# Shaping a minibinder for a TOPRIM domain-containing protein

This site on the TOPRIM nucleotidyl transferase/hydrolase domain-containing protein from Gammaproteobacteria poses a problem of mixed chemistry. Its strands carry backbone groups that need hydrogen-bond partners, while a neighbouring helix mingles hydrophobic side chains with charges of both signs. A binder must cover the greasy surface without stranding polar groups away from water.

Target sequence: RSYLRSRATPRSYEGMVKESDNIHVISVGGTSFKRYMELARELGIITAVVRDNDKDYQVNCVENYIEHVSDKIKVFSDEDTERYTFEVCIYQDNKAICDAIFSGGRISKTPLEFMLSHKAESAFQLLDNHSELLTVPDYIKRAITWINE

Starting minibinder, 93 residues: MDWRIVDPDARILIDFEGDSDDDDDALDYLIKKIRLMKESGPEDFKELLELIDELIDEFEDFENLRKLLKLAKKYLKRLIKKYDPDVDIIIIF

Backbone model:
Amino acid sequence: RSYLRSRATPRSYEGMVKESDNIHVISVGGTSFKRYMELARELGIITAVVRDNDKDYQVNCVENYIEHVSDKIKVFSDEDTERYTFEVCIYQDNKAICDAIFSGGRISKTPLEFMLSHKAESAFQLLDNHSELLTVPDYIKRAITWINE
Amino acid sequence: MDWRIVDPDARILIDFEGDSDDDDDALDYLIKKIRLMKESGPEDFKELLELIDELIDEFEDFENLRKLLKLAKKYLKRLIKKYDPDVDIIIIF
Repeated sequence: RSYLRSRATPRSYEGMVKESDNIHVISVGGTSFKRYMELARELGIITAVVRDNDKDYQVNCVENYIEHVSDKIKVFSDEDTERYTFEVCIYQDNKAICDAIFSGGRISKTPLEFMLSHKAESAFQLLDNHSELLTVPDYIKRAITWINE
Repeated sequence: MDWRIVDPDARILIDFEGDSDDDDDALDYLIKKIRLMKESGPEDFKELLELIDELIDEFEDFENLRKLLKLAKKYLKRLIKKYDPDVDIIIIF
């Protein structure tokens, strides 16, 4: 149930991040991701953390991780509080595509409202419409660039 | 150069507010175990690999943890090829 949603979400974003023998995408949530960062540090694994800024980049993405960040562990997120979550970033960066997909005559919600309330479904539909056409939000591109260095 | 070979230990942790298994007790146990391995150190490289293999088997039901351990094993093997495998080595990650 919740695991299917999580698996769909990471797979929905897989078109933006190439998984390989050397680069793996791990979906974690809640308070567990700090423990995963600590484990990665103990194991010496180079780690890019990609997360929402949740309307407070400085607190949530910088101050919260001061004890965990190192030359092998870096946090990537959008710095604009108006771009507080992935779906907002995708919509703002792909407005025409998202409007075309999610502006049906029988949908009472705006495209962004639908994307926020139906995250797994909207991600699946975006991938079905040729993910190559999607503009990847900059913070995700920066993470991919950094992890490939 | 094939980007797949550039850094075999690279990972991306994605926070999608998902409901991944919250195994904090298992995570804490594994972290403690690895720290003990690093402090006491195995007497030889074969013992170190066997300890890592034992951890991989112990956490077979925890896919994310197994992924991390397998990557650490792969990286450690590469470091050891760079150095003499018969020398006793304190774990380096």

All structures and binding outcomes here are computer predictions, not measurements.

In the starting model, the binder's first strand pairs with two target strands, one bearing Ile26 and the other Val50. Its first helix follows the target helix from Arg35 to Leu43, and its third helix covers target Ile26 and Tyr36. Each mutant is built on the running best, initially this design, and compared with it.

## 1. Ala10→Gly/Glu17→Asp/Asp24→Leu/Lys74→Arg

Predicted affinity falls, and the edits are dropped. In the starting design, binder Ala10 touches target Ile147, and binder Asp24 bonds to target Ser32 and Arg35. Glycine has no side chain to pack, leucine cannot form a salt bridge, and Asp17 retains a negative charge where Glu17 lies near target Asp52 and Asp54. Any of these may matter, but the mutant cannot be placed reliably.

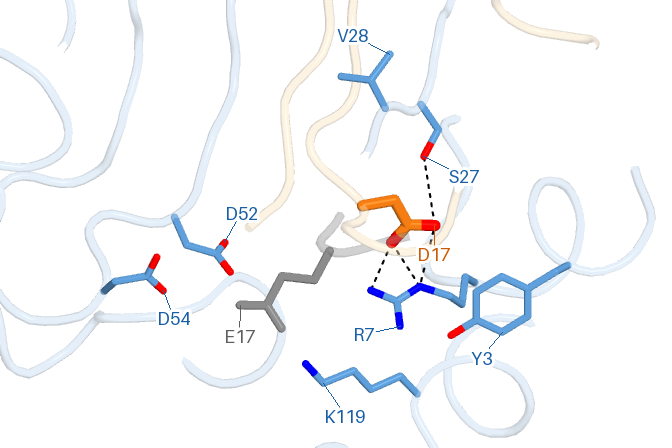
Glu17→Asp, with the old side chain in gray, the new one in orange, and target residues including Asp52, Asp54 and Lys119 in blue. The close-ups each come from a single predicted structure, whose polar contacts are dashed; only those that persist from model to model count as bonds in the text.

## 2. Leu13→Ile/Asp19→Ser/Leu71→Gln

This mutant ranks lower and is set aside. Leu13, on the binder's strand, originally rests against target Ile26, Thr47 and Val49, while Leu71 in the third helix meets target His24. Altered branching or added polarity could disturb those contacts, although the new binding geometry is uncertain and no edit is isolated.

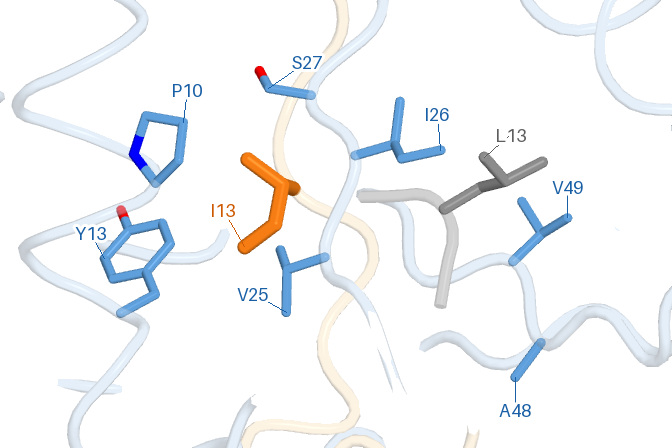
Leu13→Ile, overlaid on the earlier pose, near target Val25, Ile26 and Val49.

## 3. Leu13→Arg

Computed binding goes down sharply, so leucine stays. No dependable complex emerges, but the loss belongs to this edit alone. A long, charged side chain probably suits the largely nonpolar surface of target Ile26, Thr47 and Val49 poorly, since burying a charge strips away its water.

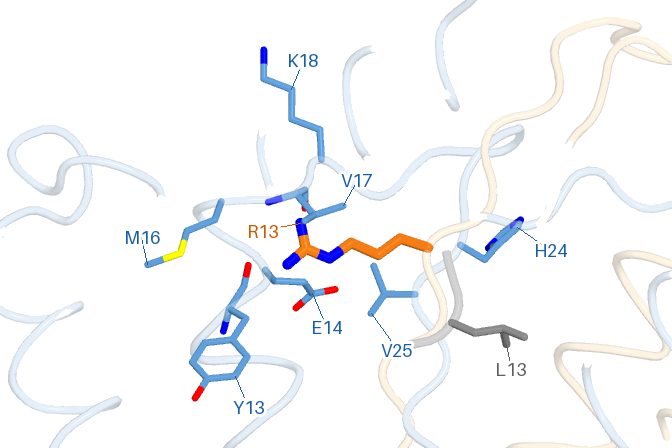
Leu13→Arg, superimposed on the earlier pose, with target Tyr13, Val17 and Val25.

## 4. Trp3→Glu/Asp7→Leu/Arg35→His/Asn64→Met

The combination is predicted to bind worse and is discarded. Binder Arg35, in the first helix, forms salt bridges with target Glu38 and Glu42, which a shorter, mostly neutral histidine would struggle to keep. Binder Asn64 lies against target Ile26 and Tyr36, whereas loop positions 3 and 7 make little contact. The helix edits are thus the likelier causes, though the mutant's own contacts are unresolved.

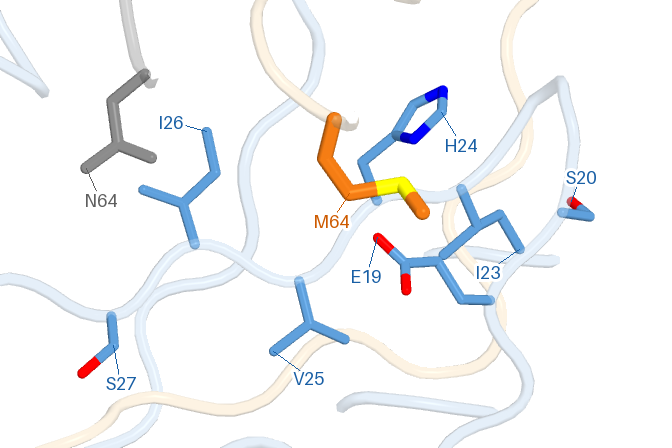
Asn64→Met, laid onto the earlier pose, beside target His24, Val25 and Ile26.

## 5. Asn64→Tyr

Predicted affinity falls steeply, and asparagine is retained. This third-helix position sits against target Ile26 and Tyr36, where an aromatic ring may lack room. Crowding would also fit the result with methionine, but it remains an inference because neither mutant has a trustworthy placement.

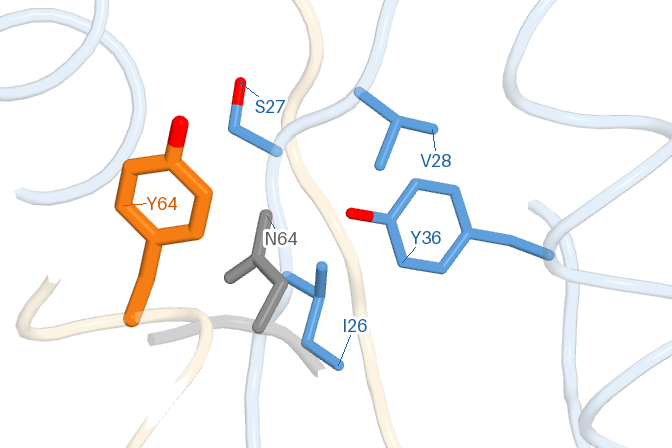
Asn64→Tyr, overlaid on the earlier pose, with target Ile26, Ser27, Val28 and Tyr36.

## 6. Glu17→Gln/Lys38→Met/Leu65→Phe

The mutant ranks far lower, leaving the starting design as the running best. Gln17 removes a charge near the target's aspartates, but Met38 cannot reproduce lysine's salt bridge and hydrogen bond to target Glu42. Phe65 also enlarges a side chain that already touches target Tyr36. With the bound arrangement uncertain, these effects cannot be separated.

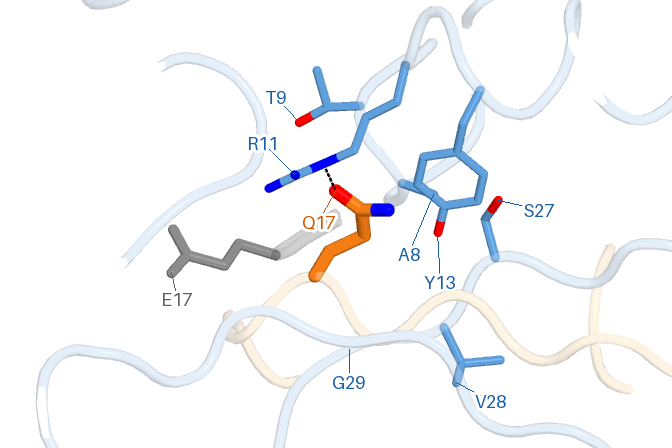
Glu17→Gln with target Thr9, Tyr13, Val28 and Gly29.

## 7. Asp15→Asn/Phe16→Val/Glu17→Thr/Asp24→Ala

Computed binding goes up, and all four edits are carried forward. The binder's strand changes register, meaning that its residues take new backbone partners. Where Asp15 paired with target Val50, Asn15 pairs with Ile26 and Val28 and hydrogen-bonds to Ser27. Binder position 16 leaves target Thr9, takes over the Val50 pairing and nestles against Phe33 and Arg51.

Binder Thr17 replaces a charge near target Asp52 and Asp54 and extends the backbone pairing to Val28 and Gly30. Binder Ala24 still touches target Arg35 but gives up aspartate's polar bonds. Longer pairing and reduced repulsion plausibly outweigh that loss, although the credit belongs to the set.

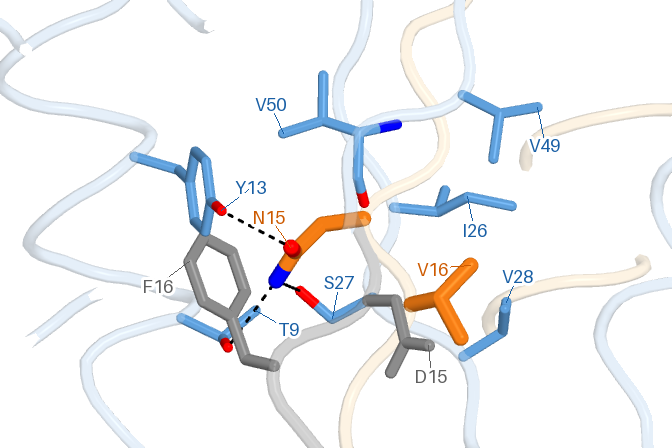
Asp15→Asn/Phe16→Val among target Ile26, Ser27, Val28 and Val50.

## 8. Arg4→Lys/Ala10→Ser/Gly18→Asp

Predicted affinity rises, making this the running best. In the loop after the binder's strand, Asp18 forms a salt bridge with target Lys119, where glycine had no lasting contact. Nearby, binder Asp21 gains a hydrogen bond to the backbone of target Gly30. These gains may offset two apparent costs: binder Ser10 loses alanine's backbone pairing with target Ile46, and binder Lys4 approaches the like charge of target Lys72.

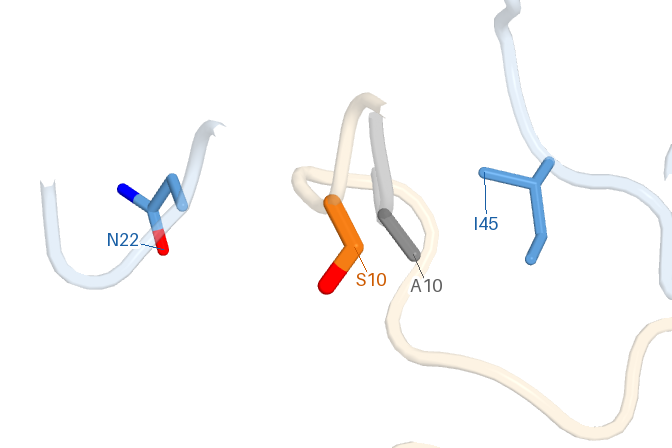
Ala10→Ser beside target Asn22 and Ile45.

## 9. Leu13→Ile

Computed binding is essentially unchanged, and the running best keeps leucine. In the new register, binder Leu13 contacts target Val17, Val25 and Val50. Isoleucine preserves the backbone bonds to target His24 and Ile26 while touching Val25 and Ile147. One set of hydrophobic contacts seems to substitute for another.

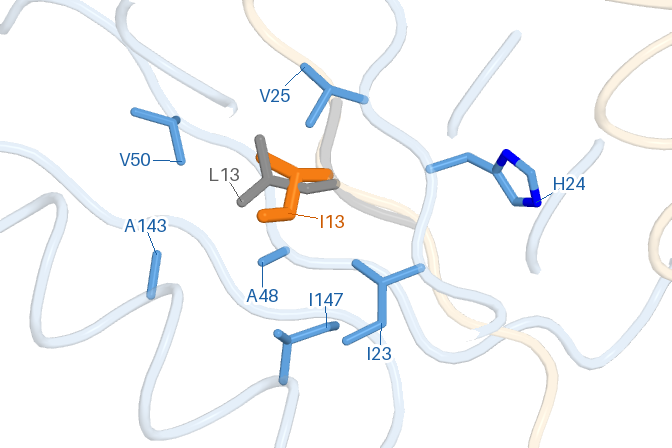
Leu13→Ile among target His24, Val25, Val50 and Ile147.

## 10. Ile14→Phe

This mutant is predicted to bind worse, so isoleucine remains. Ile14, on the binder's strand, sits among target Ile26, Val28, Tyr36, Thr47 and Val49. Phenylalanine keeps these neighbours and reaches Ala40 too. However, binder Asp21 loses its hydrogen bonds to the backbone of target Gly30, Thr31 and Ser32, while its own backbone gains a bond to Thr31. The larger ring may fit only at the expense of that loop.

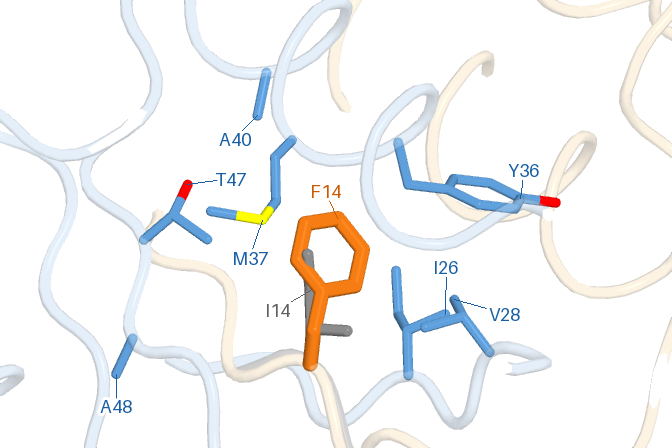
Ile14→Phe surrounded by target Ile26, Val28, Tyr36, Ala40 and Thr47.

## 11. Arg11→Lys/Ile14→Phe/Leu71→His

A large fall in predicted affinity rules out this combination. Binder Phe14 again reaches target Ala40, and binder His71 still meets target His24. At the start of the binder's strand, Lys11 holds on to target His24 and Ile147 but loses arginine's pairing with Asn22 and its contacts with Ile23 and Ile46. The drop exceeds that from Phe14 alone, suggesting an added cost from the other edits, perhaps a loosened strand end.

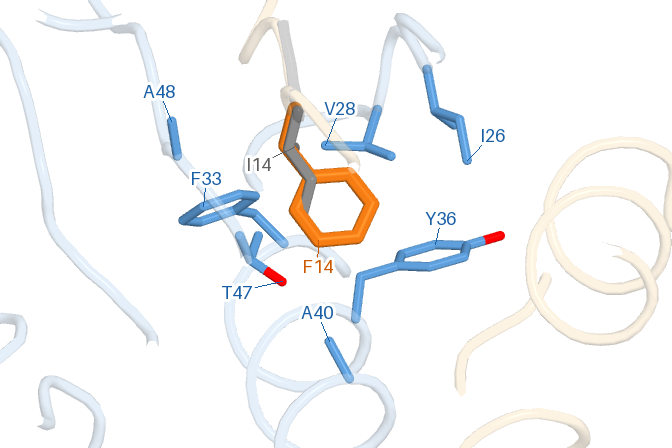
Ile14→Phe with target Ile26, Phe33, Tyr36 and Ala40.

## 12. Asp23→Gly/Leu27→Arg/Leu71→Lys

The design ranks much lower, and none of its edits is kept. In the running best, binder Asp23 hydrogen-bonds to target Ser32 and Tyr36, while Leu27 in the first helix lies against target Arg35 and Tyr36. Glycine removes the bonding side chain, and arginine would bring positive charge beside target Arg35. Lys71 also puts a charge at the contact with target His24. These are chemical expectations, since the mutant has no reliable modelled position.

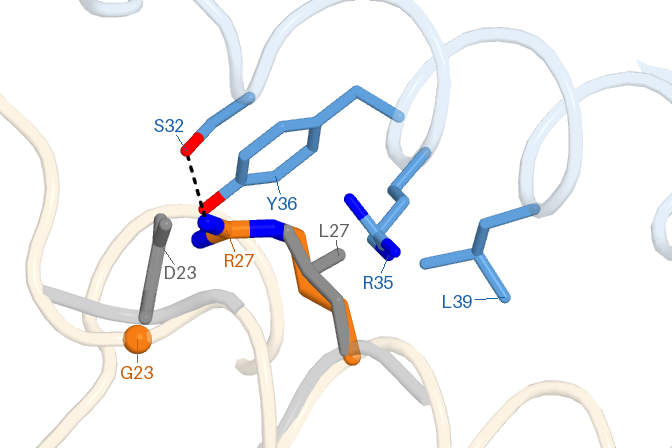
Leu27→Arg/Asp23→Gly near target Ser32, Arg35, Tyr36 and Leu39.

## 13. Ile34→Val

The mutant is predicted to bind better and becomes the running best. This first-helix residue touches target Glu42 and Leu43 both before and after the edit. Valine keeps the branched hydrophobic character with one carbon fewer, but the contacts do not explain the gain.

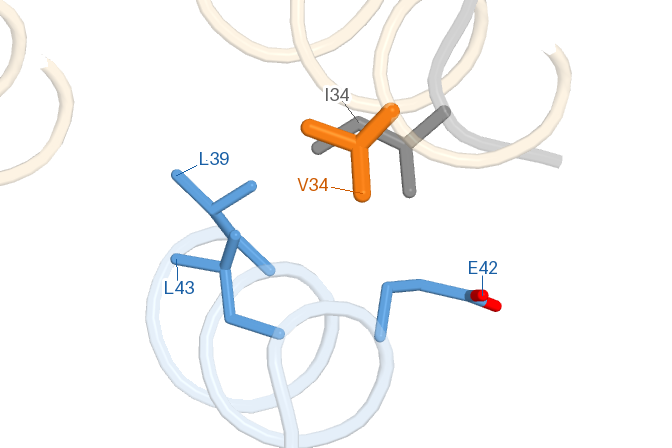
Ile34→Val beside target Leu39, Glu42 and Leu43.

## 14. Leu13→His/Ile14→Phe/Ile31→Gly

Computed binding goes down markedly, and the running best stands. His13 brings polarity to a binder position facing target Val25 and Val50, while Phe14 repeats an edit that was unfavorable alone. Gly31 removes the side chain covering target Glu38 and Leu39 and may destabilize the binder's first helix. All three could contribute, though the new interface is too uncertain to inspect.

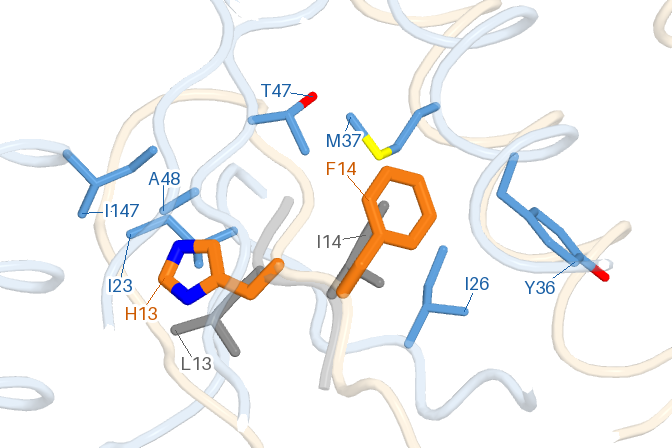
Ile14→Phe/Leu13→His with target Ile23, Ile26, Tyr36 and Ile147.

## 15. Leu13→Ser/Ile14→Leu/Asp19→Leu

Predicted affinity falls a long way, and the edits are rejected. Serine is probably too small and polar to replace binder Leu13 against target Val25 and Val50. Leu14 reshapes a closely surrounded side chain and lacks the β-branching that favors strands. Binder Asp19 pairs with target Gly30 through its backbone, so its replacement is harder to judge, especially without a credible model of the complex.

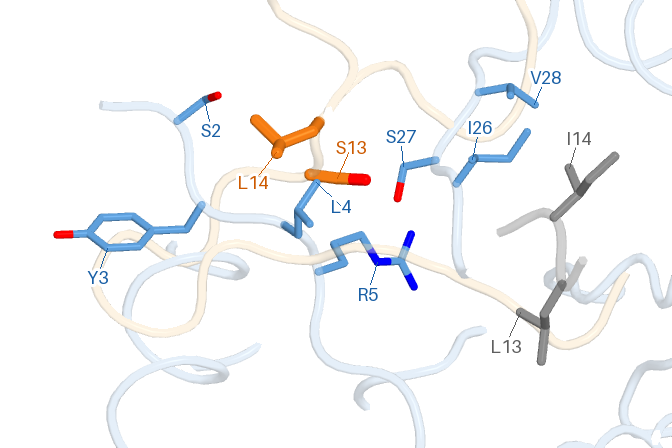
Ile14→Leu/Leu13→Ser, superimposed on the earlier pose, with target Ile26, Ser27 and Val28.

## 16. Arg11→Ile/Asp23→Glu/Leu27→Ile/Lys67→Arg

This mutant ranks lower and is not adopted. The binder shifts: Ile11 pairs with target Ile46 and Ala48 instead of Asn22 and His24, recalling the starting register. Binder Ile5 and Val6 lose contact with target Leu43, and binder Glu23 keeps the bond to target Tyr36 but not Ser32. Binder Ile27 and Arg67 retain their predecessors' partners. The strand shift is a plausible cause, though it cannot be assigned to one edit.

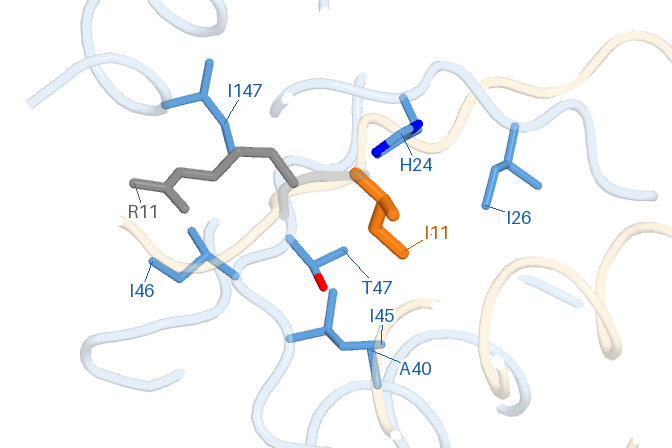
Arg11→Ile among target His24, Ile26, Ile45, Ile46 and Thr47.

## What the target wants from a binder

The overall best is mutant 13, which ranks far above the start and has a confidently predicted interface. It carries Arg4→Lys/Ala10→Ser/Asp15→Asn/Phe16→Val/Glu17→Thr/Gly18→Asp/Asp24→Ala/Ile34→Val.

Final sequence: MDWKIVDPDSRILINVTDDSDDDADALDYLIKKVRLMKESGPEDFKELLELIDELIDEFEDFENLRKLLKLAKKYLKRLIKKYDPDVDIIIIF

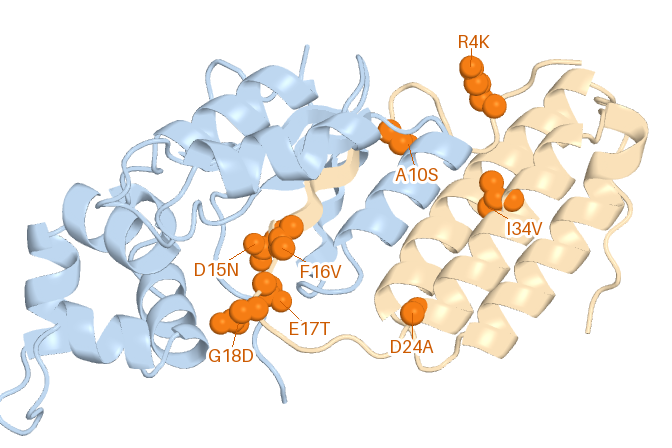
The final complex, with the target pale blue, the binder pale orange, and side chains that differ from the start as orange spheres.

The predictions favor a binder whose residues 11 to 17 pair with both target strands. The preferred pattern has arginine at 11, leucine or isoleucine at 13, isoleucine at 14, and the uncharged set Asn15, Val16 and Thr17. In the following loop, Asp21 and Asp23 supply hydrogen bonds around target Ser32.

Along the binder's first helix, aliphatic residues at 27, 30, 31 and 34 cover the target helix, with valine preferred to isoleucine at 34. Complementary charges flank them: binder Asp28 meets target Arg35, and binder Arg35 and Lys38 meet the acidic patch of target Glu38 and Glu42. The third helix contributes a compact Asn64 and leucines at 65, 68 and 71.

Single edits argue most clearly against arginine at 13, phenylalanine at 14 and tyrosine at 64. Combined edits suggest, less firmly, avoiding polar residues or glycine at the hydrophobic contacts and preserving the salt bridges to target Glu42.